# Substitutions in a nanobody against a PqqD family protein

The target is a PqqD family protein from unclassified Candidatus Omnitrophota.

Target sequence: MVTSGFWNRVYRKNSNFIAREIAGEIIIVPIKREAQELSAIYNLSNEVAVRIWKLINGKRTLSEIKEKILQEFDVKEQQLKKDLREFIADLEKVGAVKKK

Starting nanobody, numbered sequentially along the chain: QVQLVESGGGSVQAGGSLRLSCAASGSTSSLSSMGWFRQAPGKEREGVAALRTRLGPAYYANSVKGRFTVSLDNAKNTVYLQMNSLKPEDTALYYCAATTRYTALVDGEEGYGYWGQGTQVTVSA

Folding the sequences together gives this model.
Amino acid sequence: MVTSGFWNRVYRKNSNFIAREIAGEIIIVPIKREAQELSAIYNLSNEVAVRIWKLINGKRTLSEIKEKILQEFDVKEQQLKKDLREFIADLEKVGAVKKK
Amino acid sequence: QVQLVESGGGSVQAGGSLRLSCAASGSTSSLSSMGWFRQAPGKEREGVAALRTRLGPAYYANSVKGRFTVSLDNAKNTVYLQMNSLKPEDTALYYCAATTRYTALVDGEEGYGYWGQGTQVTVSA
């Protein structure tokens, strides 16, 4: 499936979650308690993942986020493209981010 | 293929801590997710915590949120479960599990193709 619009998408953080940085990791907590599910996000511990989270601002496209990561980290673009698709899908599935 | 070996189980009094380890060996570069499941006597096996091996969040069951932490040491291909503030209700056989499938975290145990033998955790009142 070709998703030609993916890299033009803009995501924003869901205001129903609060994020807290502790020792270089991001702990994401829902504001209201929810049913017991493995969908709760507690921890982003990978430094690239932490940076992607900080770059999500409701204005940057995923392409712009990708380009900033390529500038800041020594990572392969093809691997980053795959990883970013999976990362955004995970965040969207649990509701931590929303497509604008 | 992939072999998983758990260690670190044991007995502890309520309020105590334990750290479980799960060493993965074999074709580990293809793993997408690793995690922990548990089965208490007379109950169905349930997910406890899991993480993506590359980018991605860690996921936790609500019953362990704030008390347990899952982490991965990629250099050693080892996933850990730090269990703090343990309760008698945490008593169970704890299994390490891994998968090459992208969607396993949300599919519960059905998406996991590799399993360890389990390590017993017993929490006394």
């Amino acid at each position: 499936m070709v998703t030609s619009g993916f890299w033009n998408r803009v995501y924003r953080k869901n205001s129903n979650f609060i994020a807290r940085e502790i020792a270089g990791e991001i702990i994401i907590v829902p504001i209201k308690r929810e049913a017991q599910e493995l969908s709760a996000i507690y921890n982003l511990s990978n430094e690239v993942a932490v940076r992607i989270w900080k770059l999500i601002n409701g204005k940057r496209t995923l392409s712009e986020i990708k380009e900033k990561i390529l500038q800041e980290f020594d990572v392969k673009e093809q691997q980053l493209k795959k990883d970013l698709r999976e990362f955004i899908a995970d965040l969207e599935k649990v509701g931590a981010v929303k497509k604008k | 293929q992939v072999q998983l070996v758990e260690s670190g189980g044991g007995s502890v009094q309520a309020g105590g801590s334990l750290r479980l380890s799960c060493a993965a060996s074999g074709s580990t570069s293809s793993l997408s997710s690793m995690g922990w499941f548990r089965q208490a006597p007379g109950k169905e096996r349930e997910g406890v915590a899991a993480l993506r091996t590359r980018l991605g969040p860690a996921y936790y069951a609500n019953s362990v949120k704030g008390r347990f932490t899952v982490s991965l040491d990629n250099a050693k291909n080892t996933v850990y479960l730090q269990m703090n503030s343990l309760k008698p209700e945490d008593t169970a056989l704890y299994y390490c599990a891994a998968t090459t499938r992208y969607t396993a975290l949300v599919d519960g145990e059905e998406g996991y193709g590799y399993w360890g033998q389990g390590t017993q955790v017993t929490v006394s009142a």

All structures and effects here are computed, not measured, and come from comparing how a model rates each predicted interface.

## CDR2 and the target's helices

The first mutant changes the binder's Arg54 to Asn. In the starting design, this CDR2 arginine lies against the target's Asp83 and forms a salt bridge with it. The predicted effect is negative, and the model finds no reliable pose. Short, neutral asparagine probably cannot replace the charge pairing. The starting design remains the parent, the best design so far, on which each mutant is built and judged.

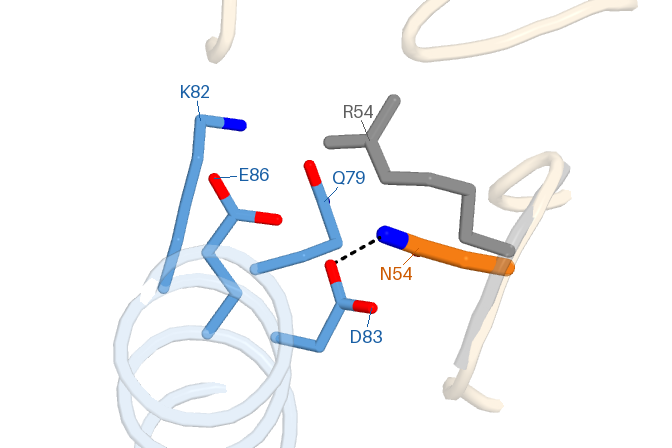
Arg54 to Asn near the target's Gln79, Asp83 and Glu86, with the old side chain gray, the new one orange and target residues blue. Each close-up shows one of several predicted models, with close polar atoms joined by dashes; the text counts only contacts that most of the models share.

Next comes Pro57 to Leu, where the binder's proline rests on the target's Phe87 and Asp90. This mutant is a better predicted binder and becomes the parent. Leucine meets the target's Leu44 and Asp90, and the pose shifts. The target's Glu86 gains a salt bridge from Arg52 and a hydrogen bond from Ser32, while its backbone loses one from Tyr102. Leucine's longer reach toward nonpolar Leu44 may explain the gain.

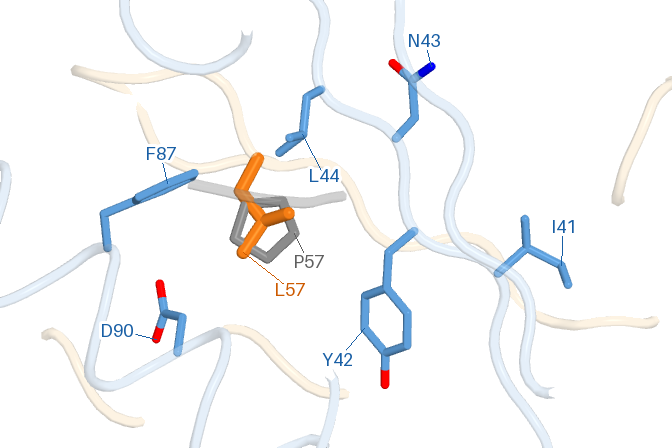
Pro57 to Leu beside the target's Leu44, Phe87 and Asp90.

Arg54 to Phe is paired with Leu105 to Met in CDR3. The arginine now touches the target's Gln79 as well as bridging to Asp83, while the leucine only grazes Asp90. The result is a large predicted loss, with no dependable pose. An aromatic ring is a poor partner for a carboxylate, though the methionine may contribute too.

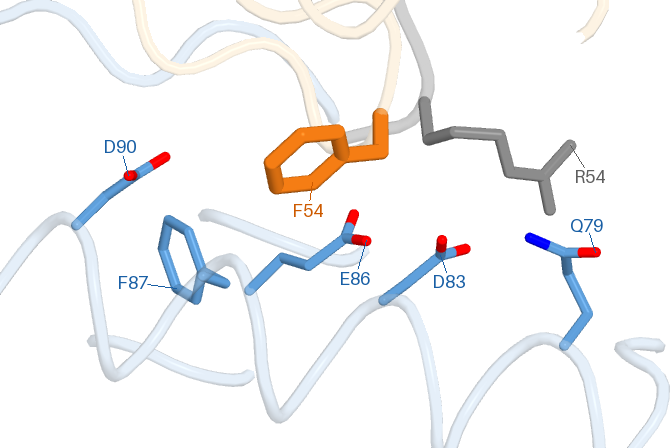
Arg54 to Phe near the target's Gln79, Asp83 and Glu86.

Another mutant combines Arg52 to Ser with Val106 to Trp. The binder's Arg52 forms salt bridges with the target's Glu86 and Asp90, and Val106 sits against its Val94. By the model, this mutant is much less likely to bind, and its placement is uncertain. Lost charge pairing or crowding by tryptophan could be responsible.

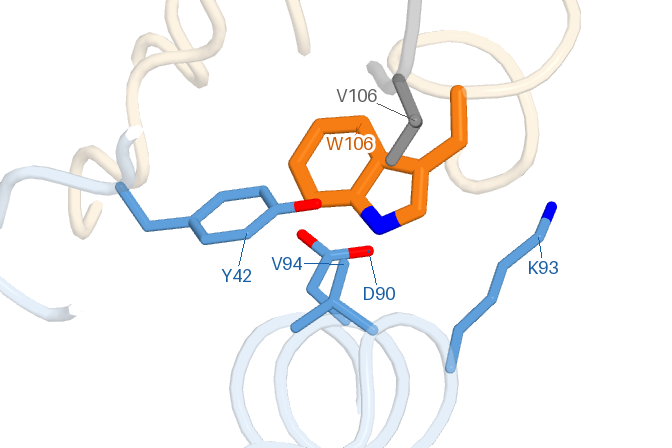
Val106 to Trp beside the target's Tyr42, Lys93 and Val94.

Arg54 to Leu and Leu105 to Glu replace the binder residues that bridge to the target's Asp83 and brush its Asp90, respectively. The predicted effect is strongly negative, and no clear pose emerges. Leucine cannot form the salt bridge, and glutamate may also be repelled by Asp90.

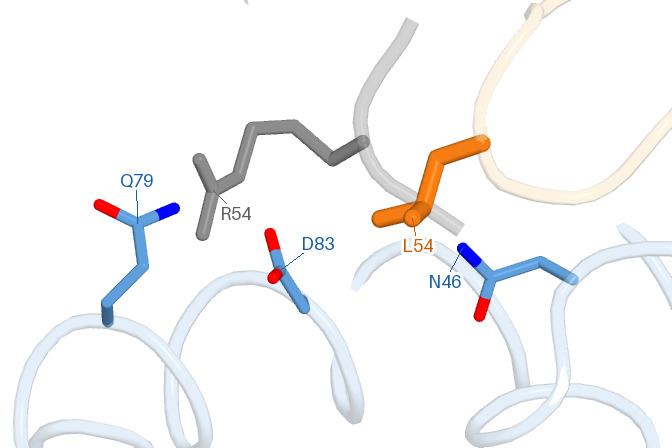
Arg54 to Leu near the target's Asn46, Gln79 and Asp83.

Leu55 to Ile is tested together with Leu105 to Met. The binder's Leu55 nestles against the target's Val48, Asp83 and Phe87, while Leu105 hardly reaches Asp90. The mutant is a poorer predicted binder. Isoleucine trades Val48 for Ala49, methionine meets Lys93, and the binder's Leu57 picks up Phe87. Branching nearer the backbone may fit position 55 less well, but the two substitutions cannot be separated.

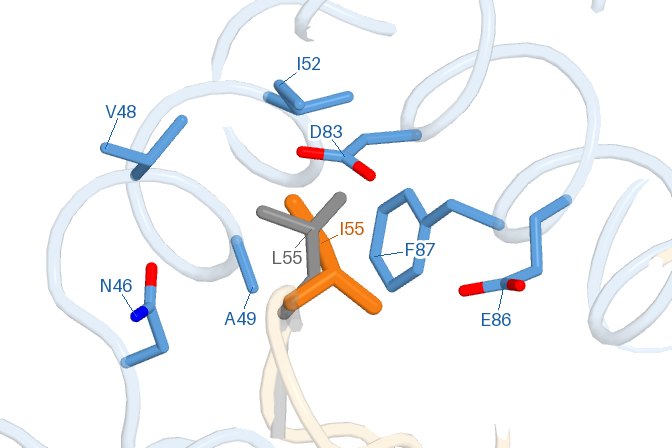
Leu55 to Ile among the target's Val48, Ala49, Asp83 and Phe87.

## Around the target's strand and the Phe87 patch

Gly56 to Glu comes with Tyr102 to Lys. The binder's glycine skims the target from Asn43 to Asn46, and its tyrosine leans on Glu86. Together they give a large predicted gain, and both enter the parent. Neither new side chain makes much contact. The binder's Asn62 gains a backbone hydrogen bond with the target's Ser39, and Ser32 loses its bond to Glu86. Lysine may suit the acidic surroundings, but the contacts do not explain so large an effect.

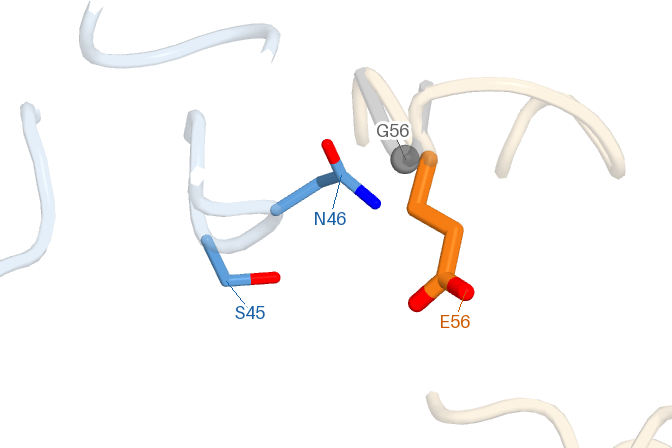
Gly56 to Glu beside the target's Ser45 and Asn46.

Leu55 to Ala, made alone, trims the binder side chain that contacts the target's Val48, Asp83 and Phe87. Binding becomes far less likely, by the model, which cannot settle on a pose. A methyl group is probably too small to cover this largely nonpolar patch.

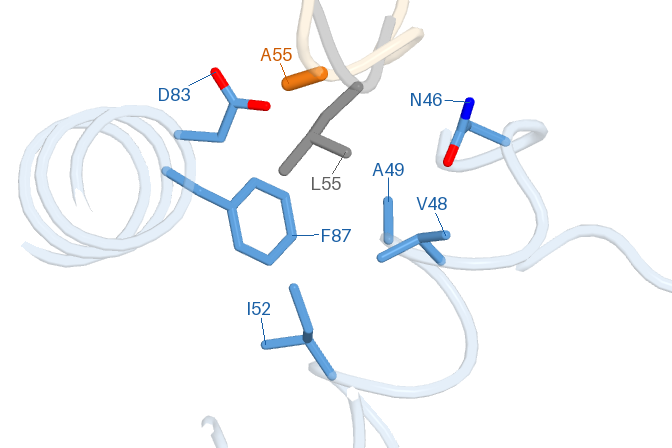
Leu55 to Ala, laid onto the parent's pose, near the target's Val48, Asp83 and Phe87.

The next substitutions are Ala58 to Leu and Ala104 to Pro. The binder's Ala58 shares a backbone hydrogen bond with the target's strand at Asn43, and Ala104 touches Lys93. The predicted loss is large. Yet both interactions survive, leucine adds contact with the target's Asn43 and Ser45, and the binder's Glu56 gains a hydrogen bond to Ser45. The contacts offer no explanation, though leucine's bulk or proline's rigidity might strain a loop.

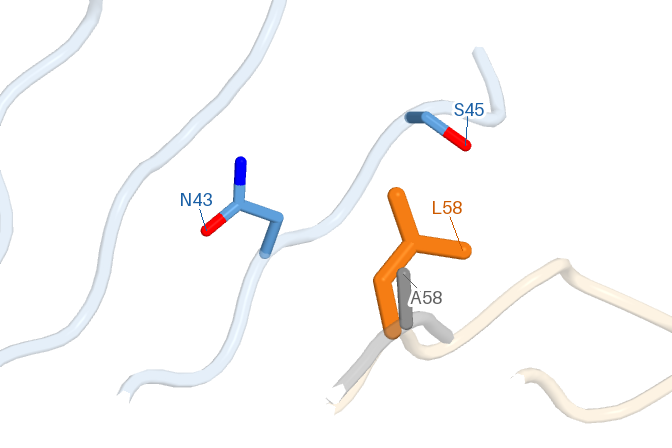
Ala58 to Leu beside the target's Asn43 and Ser45.

Leu55 to Gln puts an amide where the binder's leucine meets the target's Val48, Asp83 and Phe87. This is a much poorer predicted binder, with no trustworthy pose. Glutamine is similar in size to leucine, so its polarity is the likelier problem.

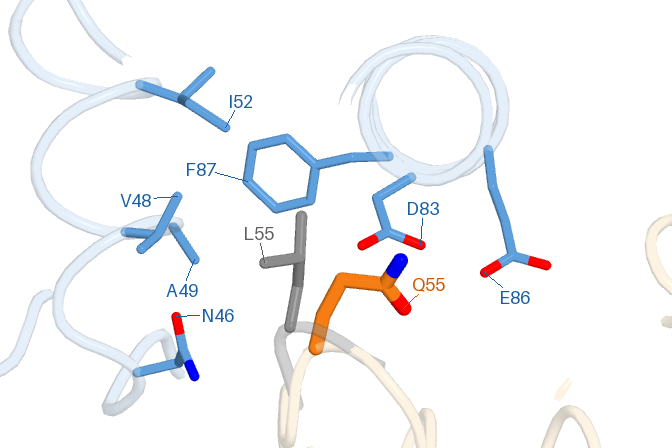
Leu55 to Gln, laid onto the parent's pose, near the target's Val48, Asp83 and Phe87.

## The helix face from Glu86 to Lys93

Arg52 to Thr is combined with Lys102 to Arg. The binder's Arg52 bridges to the target's Glu86 and Asp90, while Lys102 only just reaches Glu86. The predicted effect is strongly positive, and this mutant becomes the parent. Thr52 merely brushes Asp90, but Arg102 now lies along Glu86 and forms a salt bridge with it. The binder's Thr103 also gains contact with Ala89 and a backbone hydrogen bond to Lys93. Moving the arginine from CDR2 to CDR3 may seat CDR3 better, although neither substitution is tested alone.

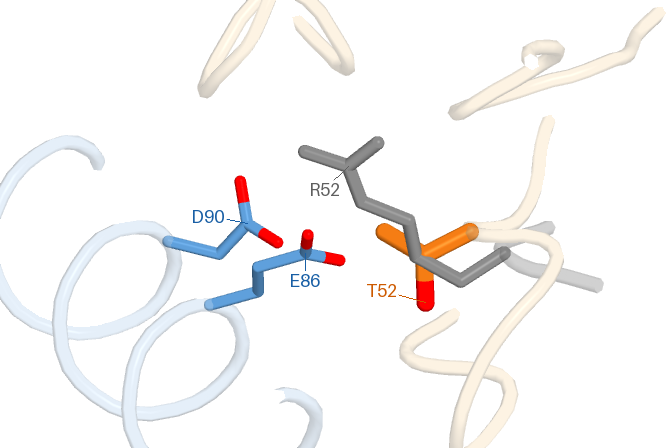
Arg52 to Thr near the target's Glu86 and Asp90.

Ala58 to Thr and Arg102 to Asn follow. The binder's alanine touches the target's Asn43 and bonds to its backbone, and the arginine pairs with Glu86. A large predicted loss results. Threonine keeps the Asn43 interactions, whereas asparagine scarcely reaches Glu86. The missing salt bridge is a plausible cause, though a larger residue at position 58 may also carry a cost.

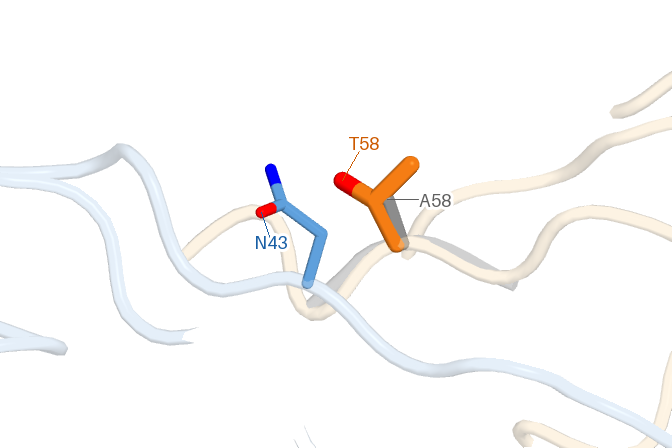
Ala58 to Thr beside the target's Asn43.

Arg54 to Gln accompanies Leu57 to Val. The binder's arginine engages the target's Gln79 and Asp83, and its leucine contacts Leu44, Asp90 and Leu91. The mutant is far less likely to bind, by the model, and has no well-defined pose. Removing a charge and shortening a hydrophobic side chain could each matter.

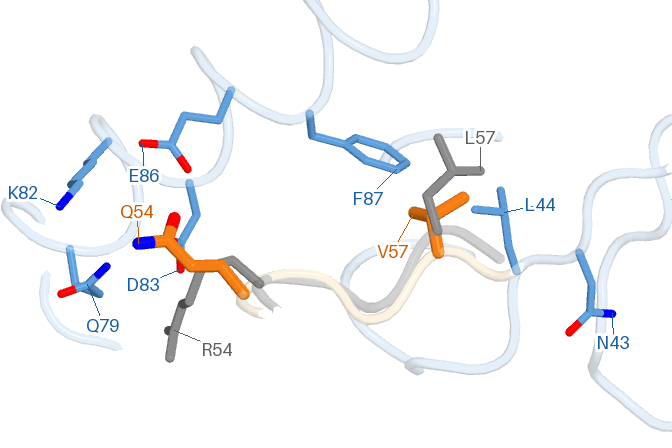
Arg54 to Gln and Leu57 to Val, laid onto the parent's pose, near the target's Leu44, Gln79, Asp83 and Phe87.

Thr103 to Pro alters the binder residue that touches the target's Ala89 and makes a backbone hydrogen bond to Lys93. Predicted binding is essentially unchanged, and the parent stays. Proline rests on Ala89, Asp90 and Lys93, and the binder's Ala104 gains a backbone hydrogen bond to Asp90. Those additions seem to offset the loss of Thr103's bond, Val106's contact with Val94 and Asp107's salt bridge with Lys93.

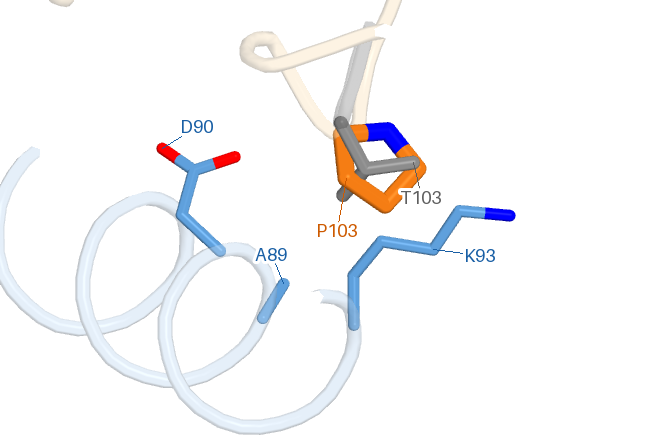
Thr103 to Pro beside the target's Ala89, Asp90 and Lys93.

## Hydrophobic contacts and the flank of CDR3

Leu57 to Val, now alone, shortens the binder side chain lying against the target's Leu44, Asp90 and Leu91. The predicted effect is strongly negative. Valine keeps Leu44 but meets Phe87 in place of Asp90 and Leu91. The pose shifts, and the binder's Thr103 loses its hold on Ala89 and Lys93. Leucine's length seems to position the binder so that both loops can engage.

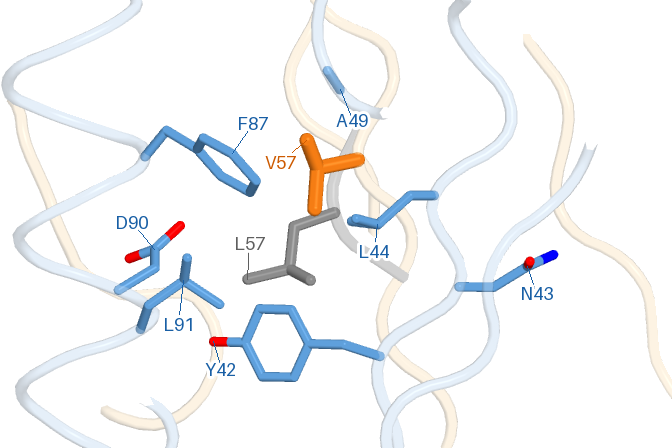
Leu57 to Val among the target's Leu44, Phe87, Asp90 and Leu91.

Leu55 to Trp enlarges the binder residue facing the target's Val48, Asp83 and Phe87. It makes a far poorer predicted binder. Tryptophan keeps those contacts, adds Asn46, Ala49 and Ile52, and hydrogen-bonds to the Asp83 backbone. Elsewhere, the binder's Arg102 gains bonds to Glu86 and Asp90 and Val106 meets Lys93, but Arg54 loses Gln79 and Thr103 loses Ala89 and Lys93. The big ring may push its neighbors out of place, so more contact need not mean a better fit.

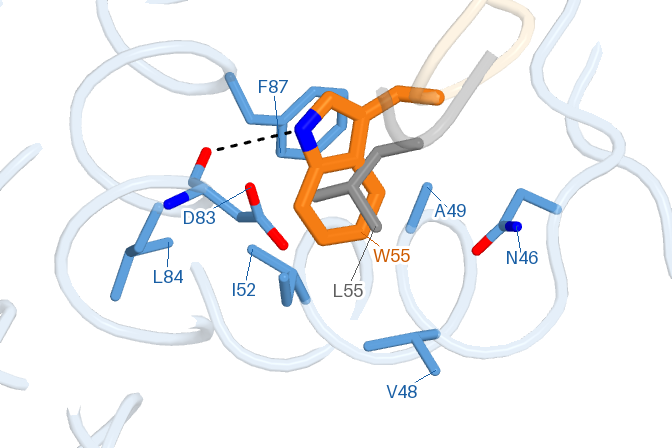
Leu55 to Trp among the target's Val48, Ala49, Ile52, Asp83 and Phe87.

Leu55 to Gln is retried in the current parent, where leucine still contacts the target's Val48, Asp83 and Phe87. The predicted loss is again large, although a pose does emerge. Glutamine touches Phe87 and bonds to the Asp83 backbone but leaves Val48. The binder's Arg54 no longer lies snugly on Asp83, while Val106 gains Lys93. A hydrogen bond apparently cannot replace leucine's nonpolar fit.

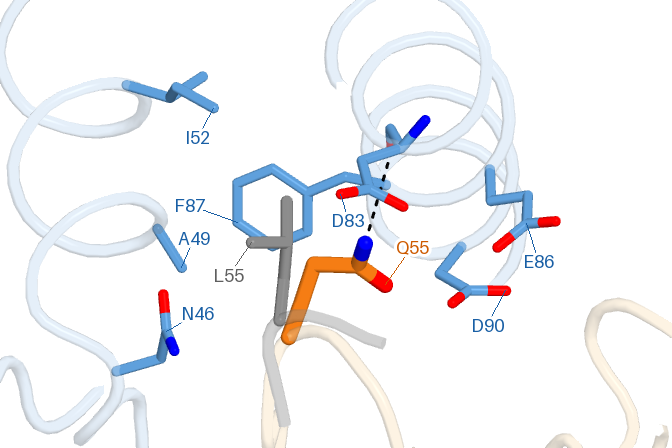
Leu55 to Gln near the target's Ala49, Asp83 and Phe87.

Thr99 to Glu is paired with Asp107 to Leu. The binder's threonine has no consistent target contact, while its aspartate forms a salt bridge with the target's Lys93. This mutant is less likely to bind, by the model. Neither new residue engages the target steadily. The binder's Arg102 gains a salt bridge to Asp90, but Tyr59, Thr103 and Val106 lose Ala40, Ala89 and Val94, respectively. Losing the Lys93 pairing may loosen CDR3, though Glu99 could also play a part.

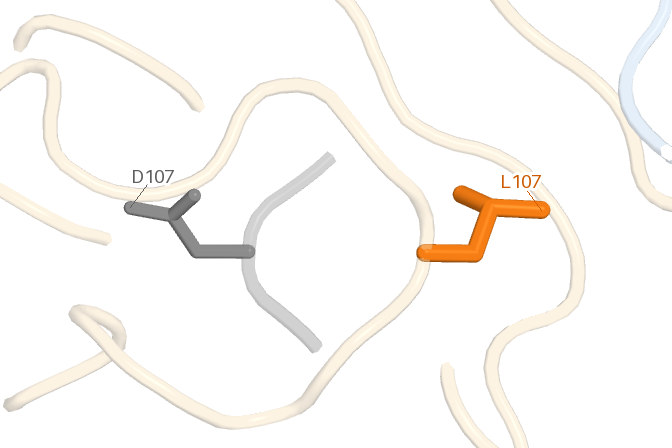
Asp107 to Leu, with the parent laid onto the mutant's pose and no target residue close enough to draw.

## What the target asks of a binder

The best design carries Arg52 to Thr, Gly56 to Glu, Pro57 to Leu and Tyr102 to Arg, the last by way of lysine. It is a far better predicted binder than the start, and its interface is modelled with confidence.

Final sequence: QVQLVESGGGSVQAGGSLRLSCAASGSTSSLSSMGWFRQAPGKEREGVAALTTRLELAYYANSVKGRFTVSLDNAKNTVYLQMNSLKPEDTALYYCAATTRRTALVDGEEGYGYWGQGTQVTVSA

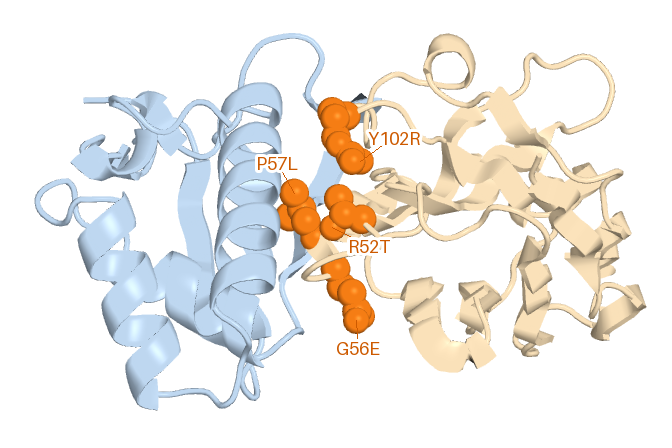
The whole final complex, with the target pale blue, the binder pale orange and side chains that differ from the start as orange spheres.

The predictions favor leucine at binder position 55, against the target's Val48 and Phe87, and at position 57, against Leu44 and Leu91. They favor complementary charges along the helix: the binder's Arg54 with Asp83, Arg102 with Glu86 and, less certainly, Asp107 with Lys93. In the final model, the binder's Ala58 and Tyr60 also bond to the strand backbone at Asn43 and Ile41, while Tyr59 and Val106 cover the target's Tyr42. Position 103 accepts threonine or proline.

The predictions argue against removing the charge at binder position 54, shortening Leu57, or making Leu55 smaller, bulkier or polar. Enlarging Ala58 also looks unfavorable, though it is only tried alongside other substitutions.